# An antibody Fv against a Desulfurellales cytoplasmic protein

The starting design was an antibody Fv, with both chains lying against a cytoplasmic protein from Desulfurellales. All structures here were modeled rather than measured, so every effect on binding is a prediction.

Target sequence: MKTLFYVLKDPSNTMDYYHLFLNVKDLRKKNYDVKIILEGYATSVVQKMSDKNHPLNAAYEDIKGSIVAVCKGCAIATKSLEAAEAQGLPVIGNLDNHVALEPFIKDGYNIIVF

Starting Fv, numbered sequentially along each chain: VH: EVQLQESGPSLVKPSQTLSLTCSVTGDSDTSDGLSWIRKFPGNKLEYMGYINYDDSTSYHPSLKSRISITRDTSKNQHYLQLSSVTTEDTATYYCANRALDYWGEGTLVTVSA VL: DIVLTQSPATLSVTPGDSVSLSCRASQSIESKLHWYQQKSHESPRLLIKYADDLESGIPSRFSGSGSGTDFTLSINSVETEDFGMYFCQQRKKMPLTFGGGTKLEIK

Predicted structure:
């Protein structure tokens, strides 16, 4: 089973992100192929939740391996580009500086917009 | 379990191009991308650069004019090329994942006339 | 580039001793410091993430502390397999940089 979370929500929505991370963790435990794309304001998650004092830091670190792409154009706008690169997260801009979804659709991912 | 192994010539002459291959085996997730790191004599480590799944790259500024990182997904191989080498490029070269928690065994490359 | 300065360069100890290794950053890196071990003829091995998060499979005698610019790796009761090189690495800013290393050797 192939699941892609296309994540757009502002990381100030900590309760929403808690539920996202909880489900990502559960699906990974159940051997789903789970991928996360960070777009828009969600690209700032990599900056804000990498802080050890952030209440979701531990949950973020647990699921960080599922992040397949951080949108390059959006990460520049949210000043999160360097944080994504330094953490070893893929910064992707293969659709006019943004993340193309077609490769994942072609590969059979069920896409959930968050 | 992912395994990374570097291969290539151990001796390269000055002004030539250093070419290395990193072979990826096991339960590999290529979405993480791959990094190259080198360790000089005297234990100095340098992060050289990385490649992502869309073939985009990022390189250490001091190497940008001489380095090329590429991959062939059909072979599960990644490649490092470093042009115009000098004796200062003598080092042990490693490939590793982007998080730097899986490293290859390393291969010593000596640049000497 | 962020410069990481490790001290001492060499630390000679007897098995059973407790030791501390220092890493100092040229500017604040918050808690974004990792510690690696490298034994002779081996690849670097990740010990500690983000100053104090012990990597899975690493013995609990290893611990890390610090934030900002001053960081410490501590080994409680050194064992014979602990001898080798120790490197700190920052992950705050590109390019990623490493410290010059501390050699832990038998007295």
């Amino acid at each position: 089973m192939k699941t892609l979370f296309y994540v757009l929500k502002d990381p100030s929505n900590t309760m929403d992100y808690y539920h996202l991370f909880l489900n990502v963790k559960d699906l990974r435990k159940k051997n789903y192929d789970v991928k996360i794309i960070l777009e828009g304001y969600a690209t700032s998650v990599v900056q804000k939740m990498s802080d050890k004092n952030h209440p979701l830091n531990a949950a973020y670190e647990d699921i960080k391996g599922s992040i397949v792409a951080v949108c390059k154009g959006c990460a520049i706008a949210t000043k999160s580009l360097e944080a994504a690169e330094a953490q070893g997260l893929p910064v992707i801009g293969n659709l006019d500086n943004h993340v193309a979804l077609e490769p994942f659709i072609k590969d059979g991912y069920n896409i959930i917009v968050f | 379990e992912v395994q990374l192994q570097e291969s290539g010539p151990s001796l390269v002459k000055p002004s030539q191009t250093l070419s290395l291959t990193c072979s990826v085996t096991g339960d590999s997730d290529t979405s993480d991308g791959l990094s190259w790191i080198r360790k000089f004599p005297g234990n100095k480590l340098e992060y050289m650069g990385y490649i992502n799944y869309d073939d985009s790259t990022s390189y250490h500024p001091s190497l940008k004019s001489r380095i090329s990182i590429t991959r062939d997904t059909s072979k599960n191989q990644h490649y490092l090329q470093l042009s115009s080498v000098t004796t200062e490029d003598t080092a042990t070269y490693y490939c590793a994942n982007r998080a730097l928690d899986y490293w290859g065994e390393g291969t010593l490359v000596t640049v000497s006339a | 580039d962020i410069v990481l300065t490790q001290s001492p360069a060499t630390l000679s100890v007897t098995p059973g001793d407790s030791v501390s290794l220092s890493c100092r950053a040229s500017q604040s890196i918050e808690s974004k410091l990792h510690w690696y071990q490298q034994k002779s003829h081996e690849s670097p091995r990740l010990l500690i993430k983000y100053a104090d998060d012990l990597e899975s499979g690493i013995p609990s005698r290893f611990s890390g502390s610090g934030s900002g610019t001053d960081f410490t790796l501590s080994i409680n009761s050194v064992e014979t397999e602990d001898f080798g090189m120790y490197f700190c690495q920052q992950r705050k800013k590109m390019p990623l940089t490493f410290g010059g290393g501390t050699k832990l050797e038998i007295k």

CDR-H2 covered a hydrophobic patch formed by target Val68, Pro90, Ile92 and Phe104, and heavy-chain Tyr50 hydrogen-bonded to target Glu85. CDR-L3 lay along target Glu82 to Ala86, while CDR-L2 met target Lys52, Glu61 and Lys64. Each design was built on the best so far, called the reference, and compared with it.

## CDR-L2 and the hydrophobic patch

Heavy-chain D29M+D55G with light-chain D52S+D53T was predicted to weaken binding greatly. Both light-chain aspartates had formed salt bridges with target Lys52, and serine and threonine offered only neutral hydrogen bonds. Neither heavy-chain position held a steady contact before or after, so the lost charge pairing was the likeliest cause, though it was not isolated.

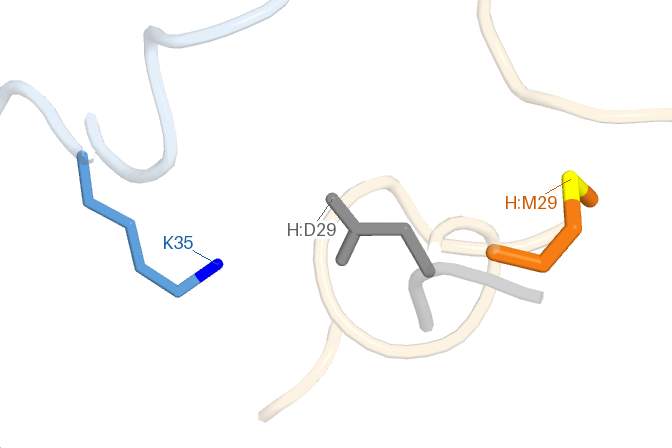
Heavy-chain D29M near target Lys35, with the old side chain gray, the new one orange and target residues blue. These views use one predicted model apiece and draw its polar contacts as dashes; the description keeps to bonds found in a majority of the models.

With heavy-chain Y53F alone, predicted affinity fell sharply. Tyrosine had rested against target Val68, Ile92 and Phe104, whereas phenylalanine kept only Ile92. The hydroxyl may have helped seat the ring, although it had no evident hydrogen-bond partner.

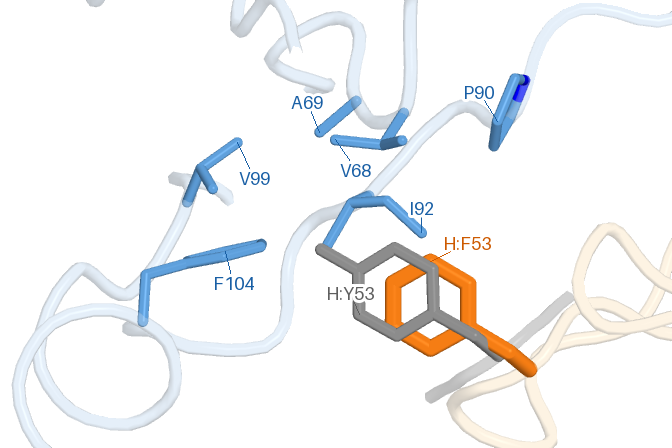
Heavy-chain Y53F among target Val68, Ile92 and Phe104.

## The heavy-chain loops around target Gly88 and Pro90

Heavy-chain D32P was predicted to be advantageous, and this design became the reference. Both residues only grazed target Pro90, and light-chain Lys32 lost its hydrogen bond to target Ser50, so the contacts did not explain the gain. Proline may have stiffened CDR-H1 or removed an unhelpful charge beside a nonpolar surface.

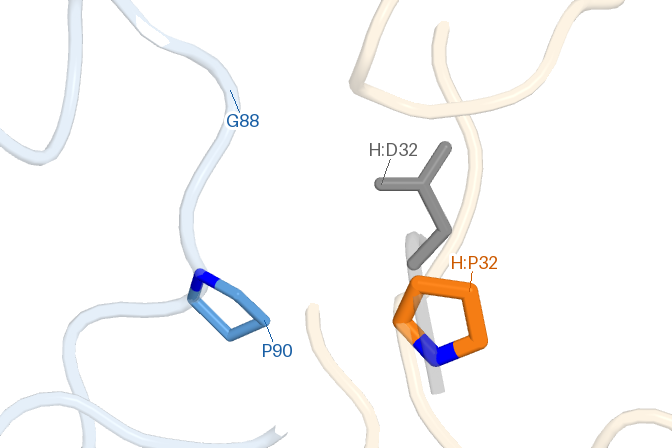
Heavy-chain D32P beside target Gly88 and Pro90.

The predicted effect of heavy-chain G33R was strongly negative. Where glycine had made no lasting contact, arginine lay against target Pro90 and hydrogen-bonded to the backbone of Ile67 and Gly88. However, heavy-chain Arg98 lost its bond to the target Glu85 backbone, and heavy-chain Asp54 left target Asn94. The new arginine may have crowded Arg98, which also sat by Gly88.

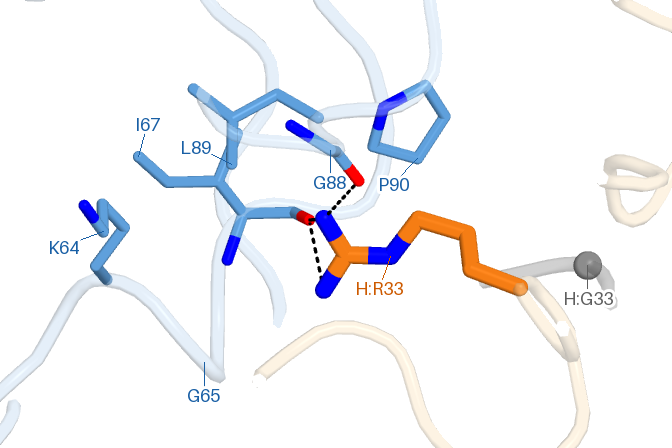
Heavy-chain G33R with target Ile67, Gly88 and Pro90.

The design carrying heavy-chain D29M+T30S+S58G+A99R was expected to be a stronger binder and took over as the reference. Ala99 had only brushed target Gly88, but the longer arginine lay against both Gly88 and Lys64. Heavy-chain Pro32 also reached target Val68. The other substituted residues touched the target faintly or not at all, making Arg99 a plausible but unproven source of the gain.

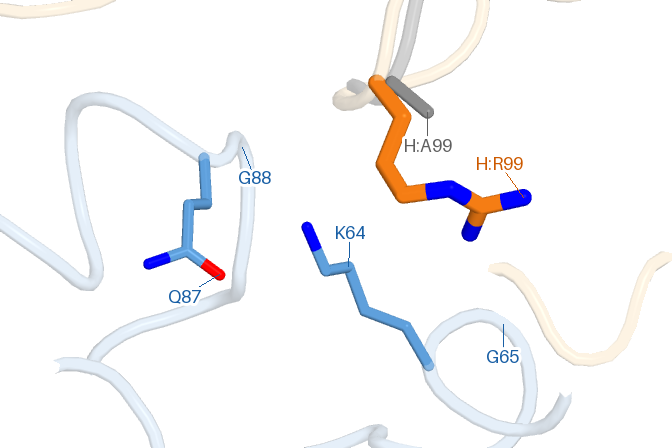
Heavy-chain A99R near target Lys64 and Gly88.

Heavy-chain S30Q+N52W+D54N with light-chain D52E was predicted to be severely damaging, and the Fv could no longer be placed reliably. Heavy-chain Asn52 had fitted against target Pro90 and Ile92 while hydrogen-bonding to the Val91 backbone, a site probably too tight for tryptophan. The substitutions also altered heavy-chain Asp54, beside target Ile92 and Asn94, and a salt-bridge partner of target Lys52, so the cause stayed uncertain.

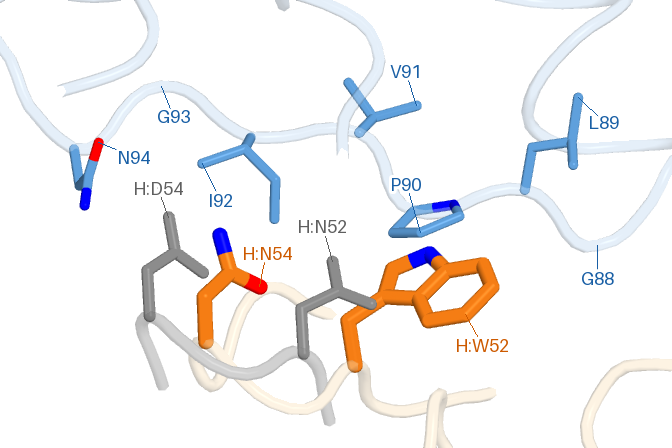
Heavy-chain N52W+D54N by target Pro90, Val91, Ile92 and Asn94.

Predicted affinity fell with heavy-chain P32I+T57S+R99Q. Isoleucine did not keep proline's contacts with target Val68 and Pro90. Glutamine traded arginine's contact with target Lys64 for hydrogen bonds to the backbone of Gln87 and Gly88, which apparently did not compensate. Position 57 stayed clear of the target.

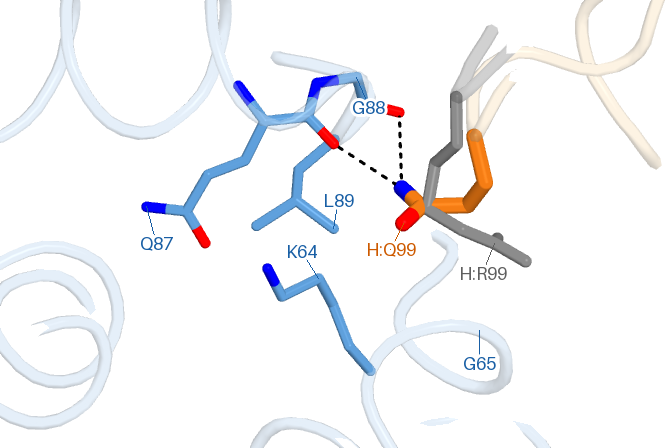
Heavy-chain R99Q near target Lys64, Gln87 and Gly88.

Heavy-chain S30T+P32D+G58S+R99A made for a much weaker predicted binder. This restored the starting sequence except for Met29. Asp32 merely skimmed target Pro90, and Ala99 held neither Lys64 nor Gly88. Earlier hydrogen bonds to target Glu82 and Glu85 returned without rescuing the design, suggesting that the lost packing mattered more.

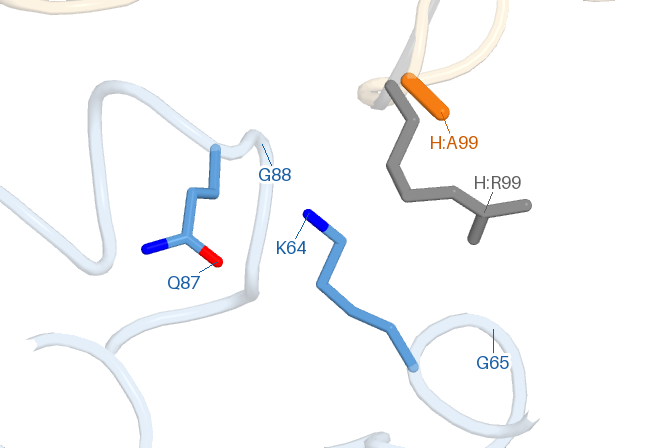
Heavy-chain R99A with target Lys64 and Gly88.

## The tyrosines and neighboring loops

For heavy-chain Y53D+R98L+R99E with light-chain Y50R, the predicted effect was heavily negative, and no dependable binding mode emerged. Aspartate put a charge where heavy-chain Tyr53 had covered target Ala69, Ile92 and Phe104 in the reference. Arginine replaced a light-chain tyrosine that had met target Glu61, Lys52 and Lys64, possibly drawing repulsion from the lysines. Both CDR-H3 arginines beside target Gly88 went too, so no single substitution could be blamed.

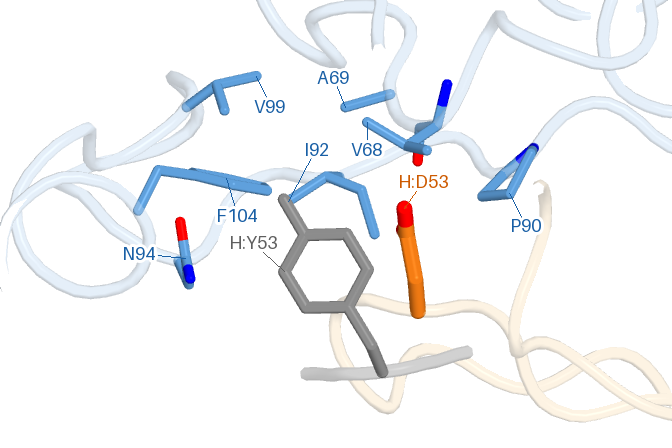
Heavy-chain Y53D, laid onto the reference pose, among target Ala69, Ile92 and Phe104.

Heavy-chain S31Y+P32I+R98G+R99Q was predicted to be tolerated, with no clear gain, and the reference stood. Ile32 again lost proline's contacts, and Gly98 only grazed target Gln87 and Gly88, while Gln99 touched target Lys64 and bonded to the Gln87 backbone. Unlike the serine it replaced, Tyr31 spread across target Lys35, Val68, Phe104 and Tyr109, hydrogen-bonding to Asp107 and the Pro103 backbone. This broad aromatic contact may have offset the losses.

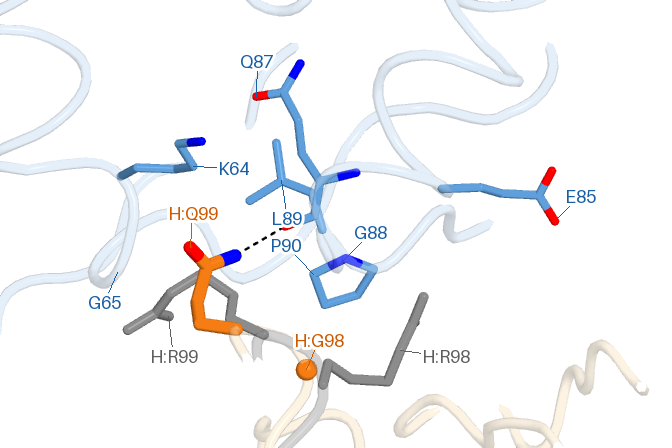
Heavy-chain R98G+R99Q near target Lys64, Gln87 and Gly88.

Heavy-chain Y50N+Y53M with light-chain Y50L was predicted to weaken binding substantially. Heavy-chain Asn50 lost the hydrogen bond to target Glu85, and Met53 retained only Ile92. Light-chain Leu50 kept its contacts with target Lys52 and Glu61 but had no hydroxyl for Lys64. Heavy-chain Pro32 and Asn52 also lost hydrophobic contacts, as though the tyrosines had been holding their neighbors in place.

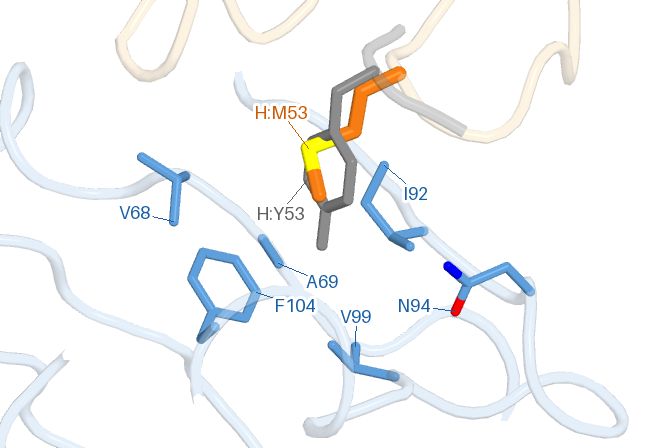
Heavy-chain Y53M among target Ala69, Ile92 and Phe104.

Predicted affinity also dropped steeply with heavy-chain Y50F+D54I and light-chain K92L. Phe50 could not hydrogen-bond to target Glu85. Ile54 touched target Ile92 and Asn94 just as aspartate had, and light-chain position 92 remained marginal. Heavy-chain Tyr53 gained contacts, but heavy-chain Asn52 slipped off target Pro90 and Ile92, and Pro32 off Val68. The missing hydroxyl was a reasonable suspect, though never tested alone.

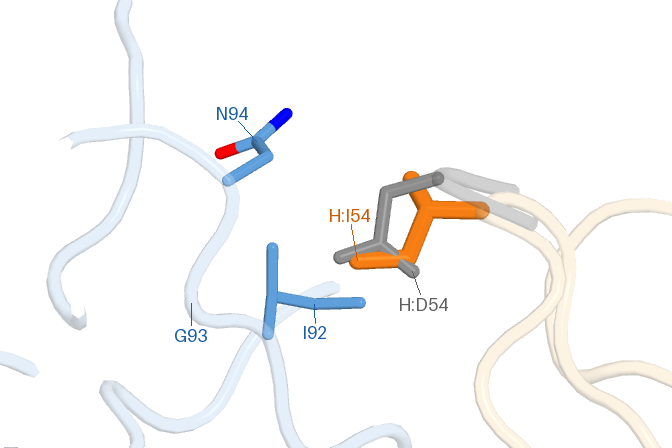
Heavy-chain D54I beside target Ile92 and Asn94.

## Around target Glu82 to Ala86

Light-chain K93R left predicted affinity essentially unchanged and was not adopted. Lysine had hardly reached target Glu82, whereas arginine lay against it and formed a salt bridge. Solvent exposure may have made that pairing worth little.

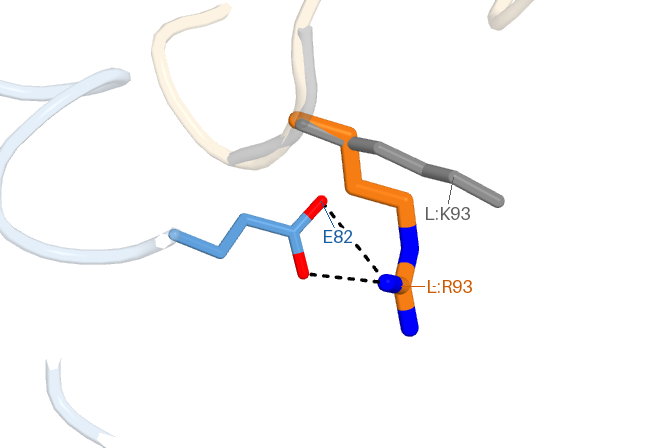
Light-chain K93R with target Glu82.

Heavy-chain G33R+R98G with light-chain K93R was predicted to strengthen binding and became the reference. This time heavy-chain Arg33 formed a salt bridge with target Glu85, lay over Gly88 and Pro90, and hydrogen-bonded to the Leu89 backbone. Gly98 gave up most of the old arginine's contact with Gly88. Light-chain Arg93 touched target Glu82, and the backbone of heavy-chain Met29 gained a bond to target Lys35.

The contrast with G33R alone suggested that removing Arg98 made room for Arg33. That remained an inference, since other positions had also changed between the two designs.

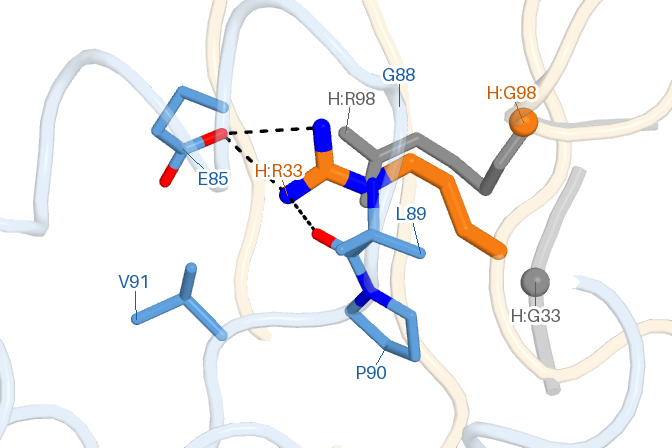
Heavy-chain G33R+R98G with target Glu85, Gly88, Leu89 and Pro90.

Heavy-chain Y50N+Y53K with light-chain Y50D+L96F was expected to give a far weaker binder, and its position on the target was unresolved. The substitutions removed the tyrosines that had engaged target Glu85, the hydrophobic patch, and Glu61 and Lys64. Lysine probably suited the nonpolar patch poorly, and phenylalanine may have been too bulky where light-chain Leu96 had met target Ala86.

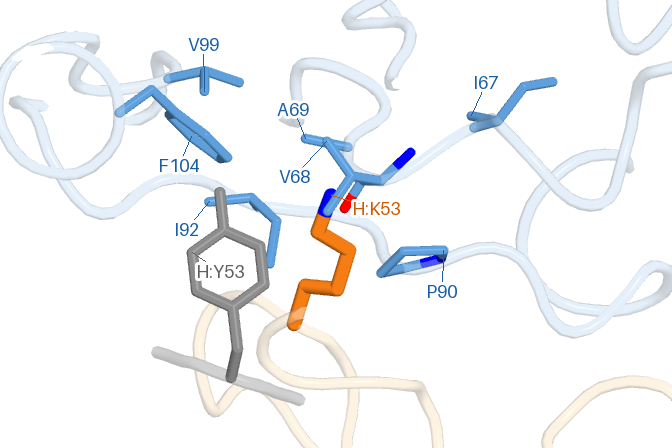
Heavy-chain Y53K, laid onto the reference pose, among target Val68, Ile92 and Phe104.

## What the target wants

The best design carried heavy-chain D29M+T30S+D32P+G33R+S58G+R98G+A99R and light-chain K93R. Its interface was modeled with confidence, and it was expected to be a much stronger binder than the start.

Best design: VH: EVQLQESGPSLVKPSQTLSLTCSVTGDSMSSPRLSWIRKFPGNKLEYMGYINYDDSTGYHPSLKSRISITRDTSKNQHYLQLSSVTTEDTATYYCANGRLDYWGEGTLVTVSA VL: DIVLTQSPATLSVTPGDSVSLSCRASQSIESKLHWYQQKSHESPRLLIKYADDLESGIPSRFSGSGSGTDFTLSINSVETEDFGMYFCQQRKRMPLTFGGGTKLEIK

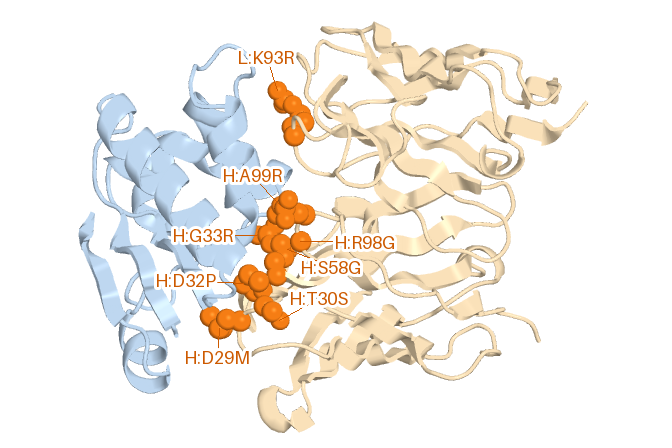
The whole final complex, with the target pale blue, the binder pale orange and side chains that differ from the start as orange spheres.

The predictions favored nonpolar cover over target Val68, Pro90, Ile92 and Phe104. Heavy-chain Tyr53 was central, joined by Pro32 and, in the best design, Met29, while compact Asn52 bonded to the target Val91 backbone. Around target Glu85 and Gly88, they favored heavy-chain Tyr50 as a hydrogen-bond donor and Arg33 as a charge partner, with glycine at 98 and a long side chain such as Arg99 reaching target Lys64. On the light chain, they supported keeping Tyr50 by target Glu61 and Lys64, aspartate facing Lys52, and Leu96 against Ala86, though these were only changed in groups.

The predictions argued against replacing these tyrosines, even heavy-chain Tyr53 with phenylalanine. Designs that put bulk at heavy-chain 52, charge at heavy-chain 53, or arginines at both heavy-chain 33 and 98 also fared poorly. Added contacts seemed to count for little when they displaced those already holding the interface.